Q: The target is tyrosyl-DNA phosphodiesterase 2 from Bdelloidea, possibly a single domain: MDRNLLIVHAIYEGSIEIDLMTSHHESCKPGANERVRQLKLCFEKMIEAPANRIVLFGGDLNMRDNELIRAGNIPAGICDLWIEMGKREEYAYTWDMQLNTNLDFSANNFRPRCRFDRMYFRGATSPTVKFKPISFKLQGLEIIQSIQRFCSDHWAIQAEFEV

The starting minibinder is: RRITVVSLGVLSPLSVIDALVANERAQRIAARLRFEIEMRDGRSYEVRVLAATRDEVEFEVTRPGEAPVRRTFPKRDILVIILIRAN

Modelled complex:
Amino acid sequence: MDRNLLIVHAIYEGSIEIDLMTSHHESCKPGANERVRQLKLCFEKMIEAPANRIVLFGGDLNMRDNELIRAGNIPAGICDLWIEMGKREEYAYTWDMQLNTNLDFSANNFRPRCRFDRMYFRGATSPTVKFKPISFKLQGLEIIQSIQRFCSDHWAIQAEFEV
Amino acid sequence: RRITVVSLGVLSPLSVIDALVANERAQRIAARLRFEIEMRDGRSYEVRVLAATRDEVEFEVTRPGEAPVRRTFPKRDILVIILIRAN
Repeated sequence: MDRNLLIVHAIYEGSIEIDLMTSHHESCKPGANERVRQLKLCFEKMIEAPANRIVLFGGDLNMRDNELIRAGNIPAGICDLWIEMGKREEYAYTWDMQLNTNLDFSANNFRPRCRFDRMYFRGATSPTVKFKPISFKLQGLEIIQSIQRFCSDHWAIQAEFEV
Repeated sequence: RRITVVSLGVLSPLSVIDALVANERAQRIAARLRFEIEMRDGRSYEVRVLAATRDEVEFEVTRPGEAPVRRTFPKRDILVIILIRAN
């Protein structure tokens, strides 16, 4: 069980303090209890970060909606950037058997689409810092011509902020 | 001004440790980095990454007022990895 959380304390342009967080959660179906514990830890660290810091957490969480509920839902002050930017369906499914041909495993027409990768954001409040999310998109949807495969089994999340 | 952030969900946090010991260039970078490592039992250590195997990681552990010591920990015992300083 090599599940852990990485946190990087960064400073943007000498003045804006940012905690960058990433985690890769347990993927197997029997790992649901551990995924809930991992998610609680990640949210706890986001909340615990000093109030002067921006906190941005992204990763392959292997998230199922009922596991978010079991973890206590998204804490106050934290937002899911996909939701915050309008819940656009074309940017929902980071693991997508309908579009990503790297994932051609099924012999039938079952081709699920899953929002396993997510990005959560907590703003700074003491003092308030201008760091406003302005877009959420997926990347990596171009086939690499030399190998006729996508670069990954997952699309990457791209977010933009106005500072 | 605009900042773009890209999240690639293909790497685990422990793979960062493996990358830092992968070759001489990576090890020179690792020597300038300081981490706080929180274990699943709640103990925390301020460390530099020295080496890693498939299942273990060797750290130089520093405590206030003490000489650094080398210790080896199972990777499975690590809960949180915090990069606290880049020299």

A: Every structure and binding outcome here is a computed prediction, with no measurement behind it.

Q: Where does a binder with Val5→Tyr and Val80→Trp land relative to the start?

A: Far below it in predicted binding. Originally, Val5 packs against target Leu56 and Phe161, and Val80 against target Leu5 and Ile7. The variant has no reliable pose. Aromatic rings may be too bulky for these strand sites, but neither swap can be blamed alone.

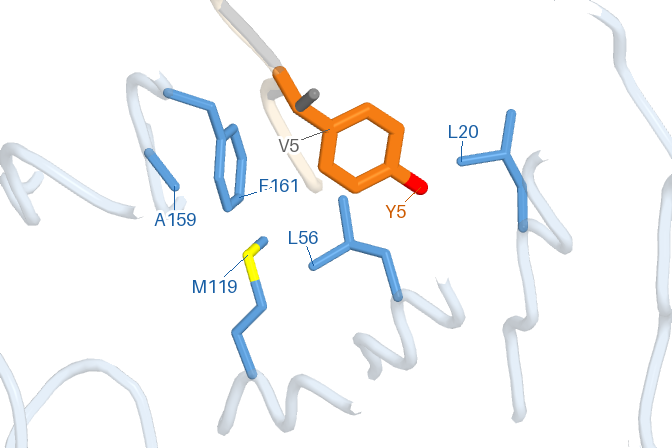
Val5→Tyr, with the old side chain gray, the new one orange, and target residues including Leu56 and Phe161 blue. Here and below, any dashes link polar atoms that lie close in one sampled model; the discussion ignores those that don't recur across predictions.

Q: How does Ile82→Gln compare with the incumbent, the best design so far?

A: Its predicted affinity falls short. Ile82 lies against target Ile7 and His9, while glutamine keeps only Ile7. Binder Leu83 also loses its backbone hydrogen bond to His9, and Val80 its packing with target Leu5. Glutamine may support this strand less well.

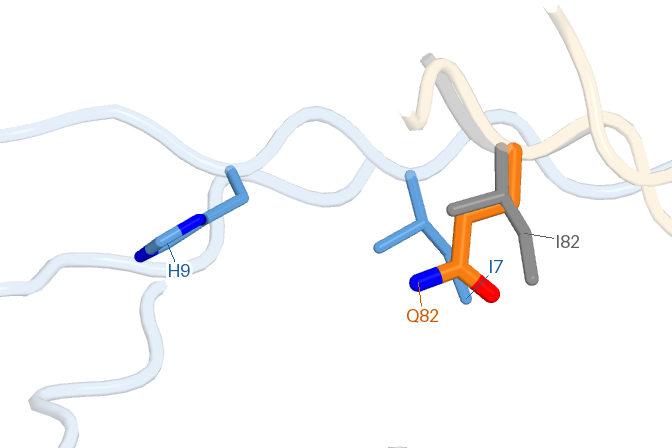
Ile82→Gln beside target Ile7 and His9.

Q: Do Leu14→Arg and Leu79→Tyr do anything to binding?

A: Yes, they are predicted to weaken it greatly. Helical Leu14 rests on target Asn4, while Leu79 pairs its backbone with target Leu5 and touches Leu41. The variant cannot be placed confidently, so added charge and added bulk both remain possible causes.

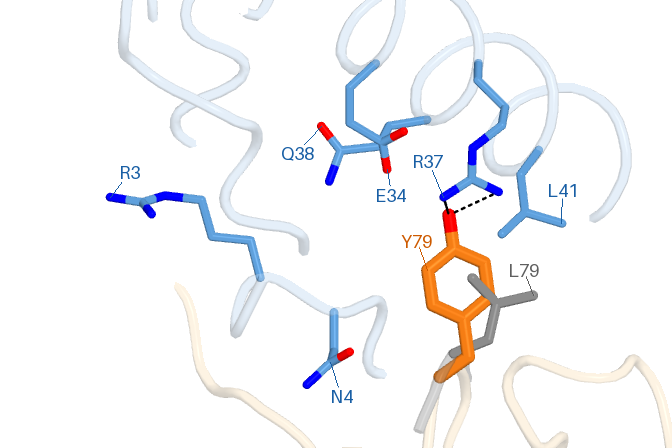
Leu79→Tyr among target Glu34, Arg37, Gln38 and Leu41.

Q: Where do Gly9→Pro and Ser12→Ala leave the design?

A: On par in the predictions, so neither is kept. Loop residue Gly9 only grazes the target, whereas proline packs against its His154 and Ala156. Ser12 brushes target His24, and alanine finds no steady partner. The extra packing brings no evident net benefit.

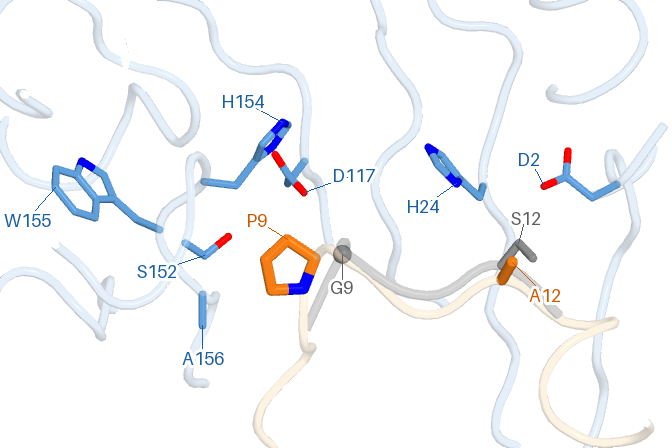
Gly9→Pro and Ser12→Ala near target His24, His154 and Ala156.

Q: How does Lys75→Ile compare in affinity?

A: It is expected to fall far short. This loop lysine skims target Asn4, and isoleucine only skims Asp2 and Asn4. Binder Leu14 loses its packing with Asn4, but such small changes hardly explain so large a drop.

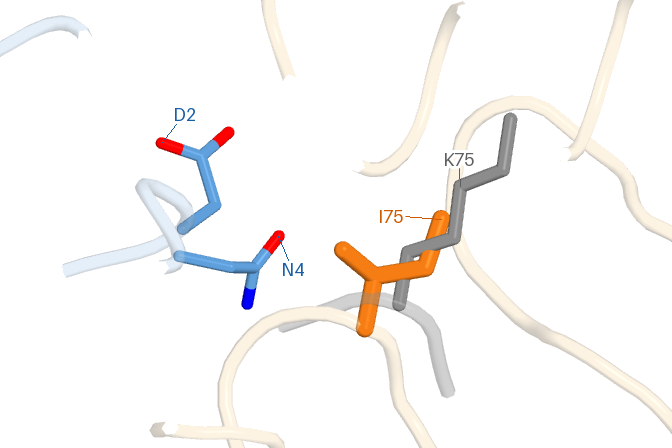
Lys75→Ile near target Asp2 and Asn4.

Q: Does Ile82→Thr affect binding at all?

A: Not really: it is modelled as neutral, and isoleucine stays. Threonine preserves packing with target Ile7 and His9. Like isoleucine and unlike glutamine, it branches at the beta carbon, suggesting that a strand-friendly shape matters more here than being hydrophobic.

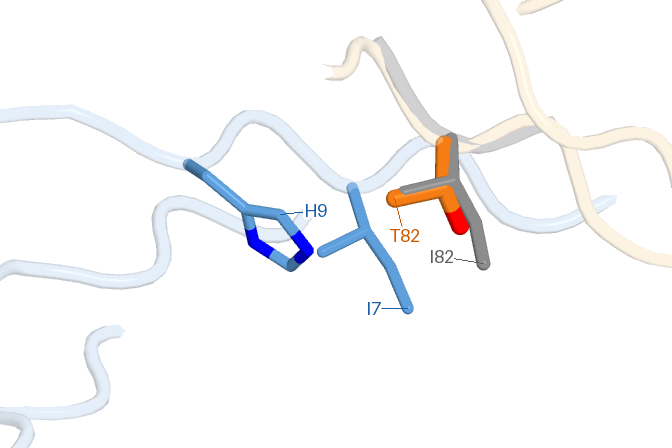
Ile82→Thr beside target Ile7 and His9.

Q: Where does the step with Glu38→Pro and Ile81→Leu land?

A: Far below the incumbent in computed binding. Glu38 forms a salt bridge with target Lys45, while Ile81 packs against target Leu6 and pairs with the backbone of Leu5 and Ile7. No dependable pose emerges afterward. Proline removes the charge and could distort its strand, though this step cannot separate the swaps.

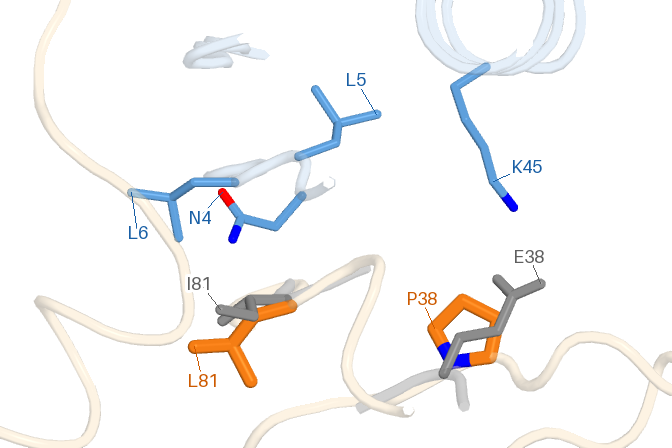
Ile81→Leu and Glu38→Pro with target Leu5, Leu6 and Lys45.

Q: How does Arg2→Trp with Arg76→Phe compare?

A: It trails in predicted affinity. Tryptophan keeps Arg2's contact with target Ile134 and adds Glu162. Arg76 grazes target Met1 and Asp2, phenylalanine only Asp2. Binder Thr4 gains a hydrogen bond to target Glu160, but Arg1 loses packing with target Glu13. Removing two positive charges near acidic residues may outweigh the gains.

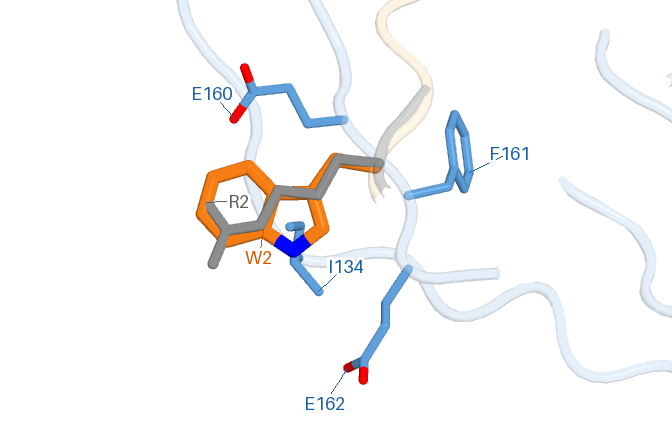
Arg2→Trp near target Ile134, Glu160 and Glu162.

Q: Do Ile3→Ala and Leu79→Val change binding?

A: Yes, modelled binding weakens sharply. Ile3 nestles against target Tyr12, Phe131 and Val163, and alanine no longer reaches Val163. Valine at 79 loses target Leu41. Both keep their backbone pairing, but hydrogen bonds from binder Arg40 to target Arg3 and from Leu83 to target His9 vanish. The shorter side chains plausibly leave gaps, even though binder Arg1 now packs against Val163.

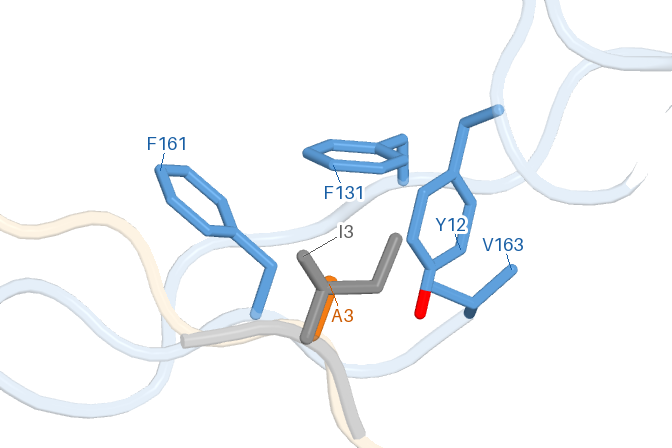
Ile3→Ala among target Tyr12, Phe131, Phe161 and Val163.

Q: Where does Leu14→Met land?

A: Above the incumbent in predicted binding, so it is carried forward. Leucine packs against target Asn4, which methionine merely brushes. However, its helix neighbors gain contacts: Pro13 with target Thr22, and Val16 with target Leu6. The flexible methionine may let the helix settle more favorably.

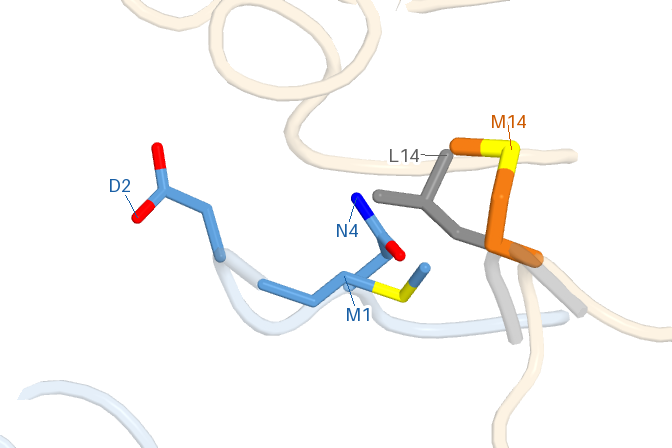
Leu14→Met near target Met1, Asp2 and Asn4.

Q: How does adding Ile78→Asp compare with this new incumbent?

A: Its computed affinity is far lower. Ile78 sits in a loop, its backbone hydrogen-bonded to target Asn4, and the variant has no trustworthy pose. Aspartate could make the same backbone bond, so the cause may be a charge unsettling the binder's own packing.

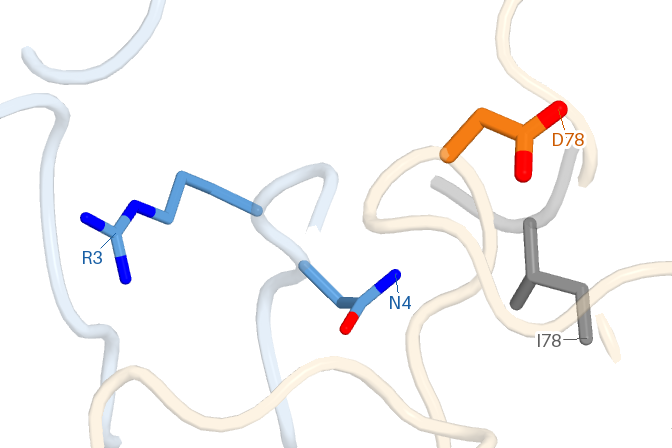
Ile78→Asp, laid onto the earlier design's pose, near target Arg3 and Asn4.

Q: Does Glu38→Phe do anything to binding?

A: Yes, it is predicted to weaken it. The salt bridge to target Lys45 disappears, and phenylalanine finds no lasting partner. Other contacts shift both ways: for example, binder Ser12 gains target His24, while Pro13 loses target Thr22. Both variants lacking Glu38 fare worse, suggesting that the charge pair matters.

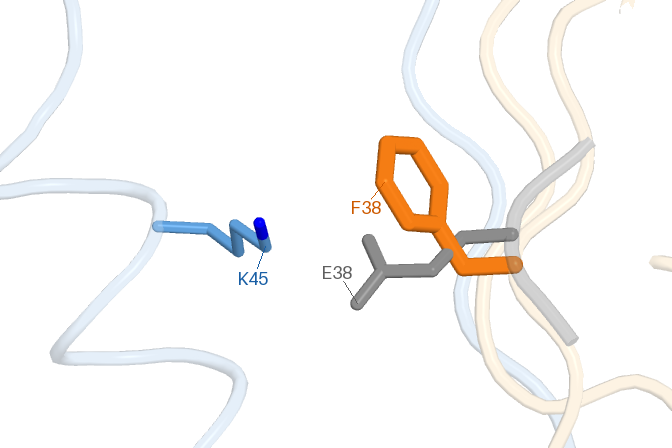
Glu38→Phe beside target Lys45.

Q: Where does Ile81→Leu land on its own?

A: Below the incumbent in modelled binding. Leucine retains the backbone pairing and the contact with target Leu6, but drops isoleucine's packing with Asn4. Binder Met14 picks up Asn4, while Pro13 loses target Thr22 and Ser23, and Val16 loses Leu6. Moving the side chain's branch point seems to disturb how the helix sits.

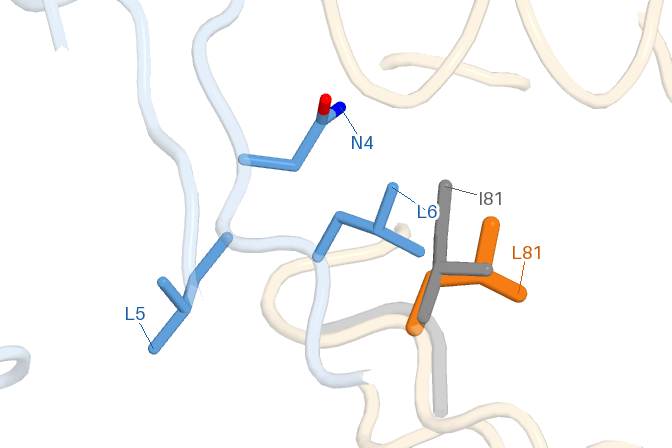
Ile81→Leu beside target Asn4, Leu5 and Leu6.

Q: How does Val10→Asp with Ser12→Thr compare?

A: It outperforms the incumbent in predicted affinity, and both swaps join Met14. Previously, these loop residues only graze the target. Now Asp10 hydrogen-bonds to target Ser152, and Thr12 packs against target His24. A carboxylate suits a hydroxyl partner, and threonine's extra methyl offers more surface, so either or both may contribute.

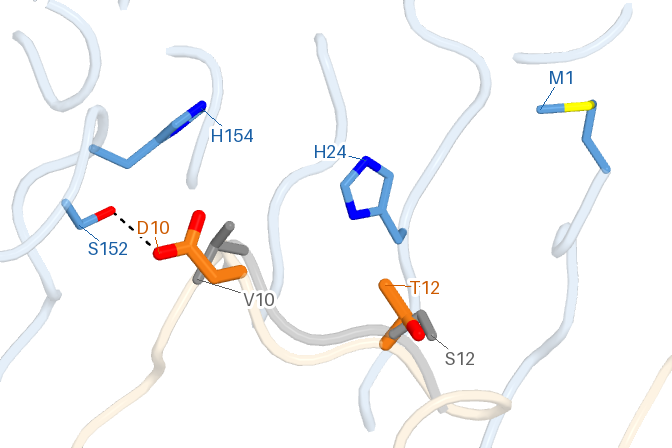
Val10→Asp and Ser12→Thr near target His24, Ser152 and His154.

Q: Do Thr4→Tyr and Pro13→Leu alter binding?

A: Yes, it is expected to be much weaker. Thr4 lies against target Gln158 and Glu160, and Pro13 against target Asn4, Leu5, Leu6 and Ser23. The variant's placement is uncertain. Either larger side chain might crowd its site, and losing proline might reshape the helix.

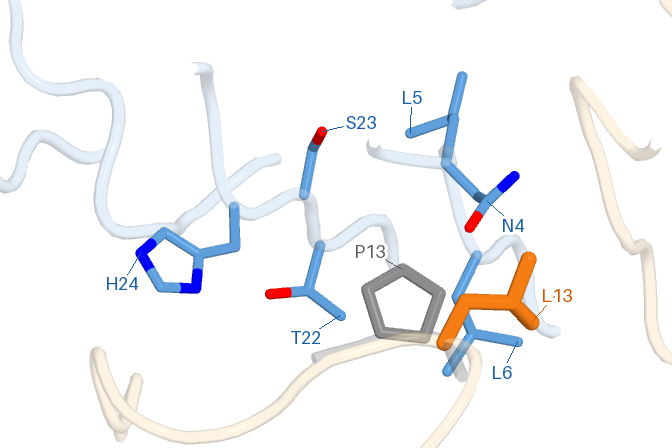
Pro13→Leu among target Asn4, Leu5, Leu6 and Ser23.

Q: Where does Ile3→Val land?

A: Level with the incumbent in computed binding, so Ile3 stays. Valine keeps the packing with target Tyr12, Phe131 and Val163, and the backbone bond to Phe161. Unlike alanine, it appears large enough for this hydrophobic patch.

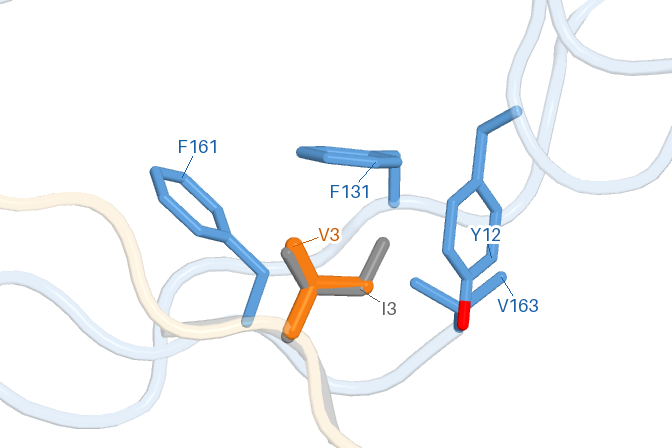
Ile3→Val among target Tyr12, Phe131, Phe161 and Val163.

Q: Which design is best overall?

A: The one carrying Val10→Asp, Ser12→Thr and Leu14→Met, which has a confidently modelled interface and is predicted to bind better than the start: RRITVVSLGDLTPMSVIDALVANERAQRIAARLRFEIEMRDGRSYEVRVLAATRDEVEFEVTRPGEAPVRRTFPKRDILVIILIRAN

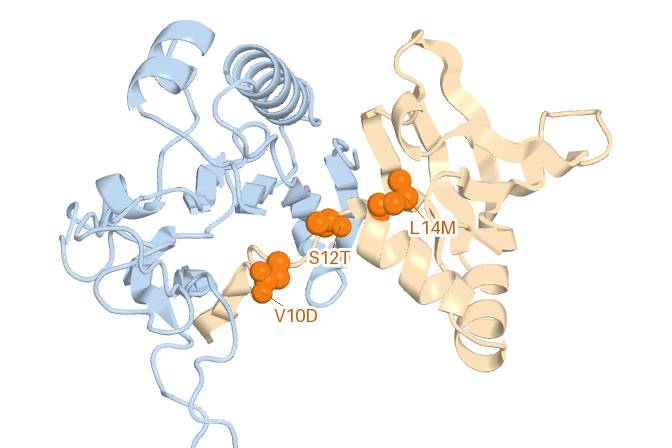
The final complex, with the target pale blue, the binder pale orange and the changed side chains as orange spheres.

Q: What does this target want from a binder?

A: The predictions favor two binder strands that pair backbone to backbone with the target, one along its Ile157 to Val163 and the other along its Leu5 to Ile7. They favor moderate, branched side chains there: isoleucine or valine at 3, isoleucine at 81, and isoleucine or threonine at 82. Binder Thr4, Val5, Leu79 and Val80, along with Pro13 in the helix, look worth keeping, though that evidence comes from paired swaps.

Around these strands, the predictions favor binder Glu38 opposite target Lys45, a flexible methionine at 14, and Asp10 with Thr12 facing target Ser152 and His24. They disfavor aspartate at 78, isoleucine at 75, leucine at 81 and glutamine at 82, as well as shortening positions 3 and 79 together. Every variant that adds an aromatic ring is also predicted to bind worse.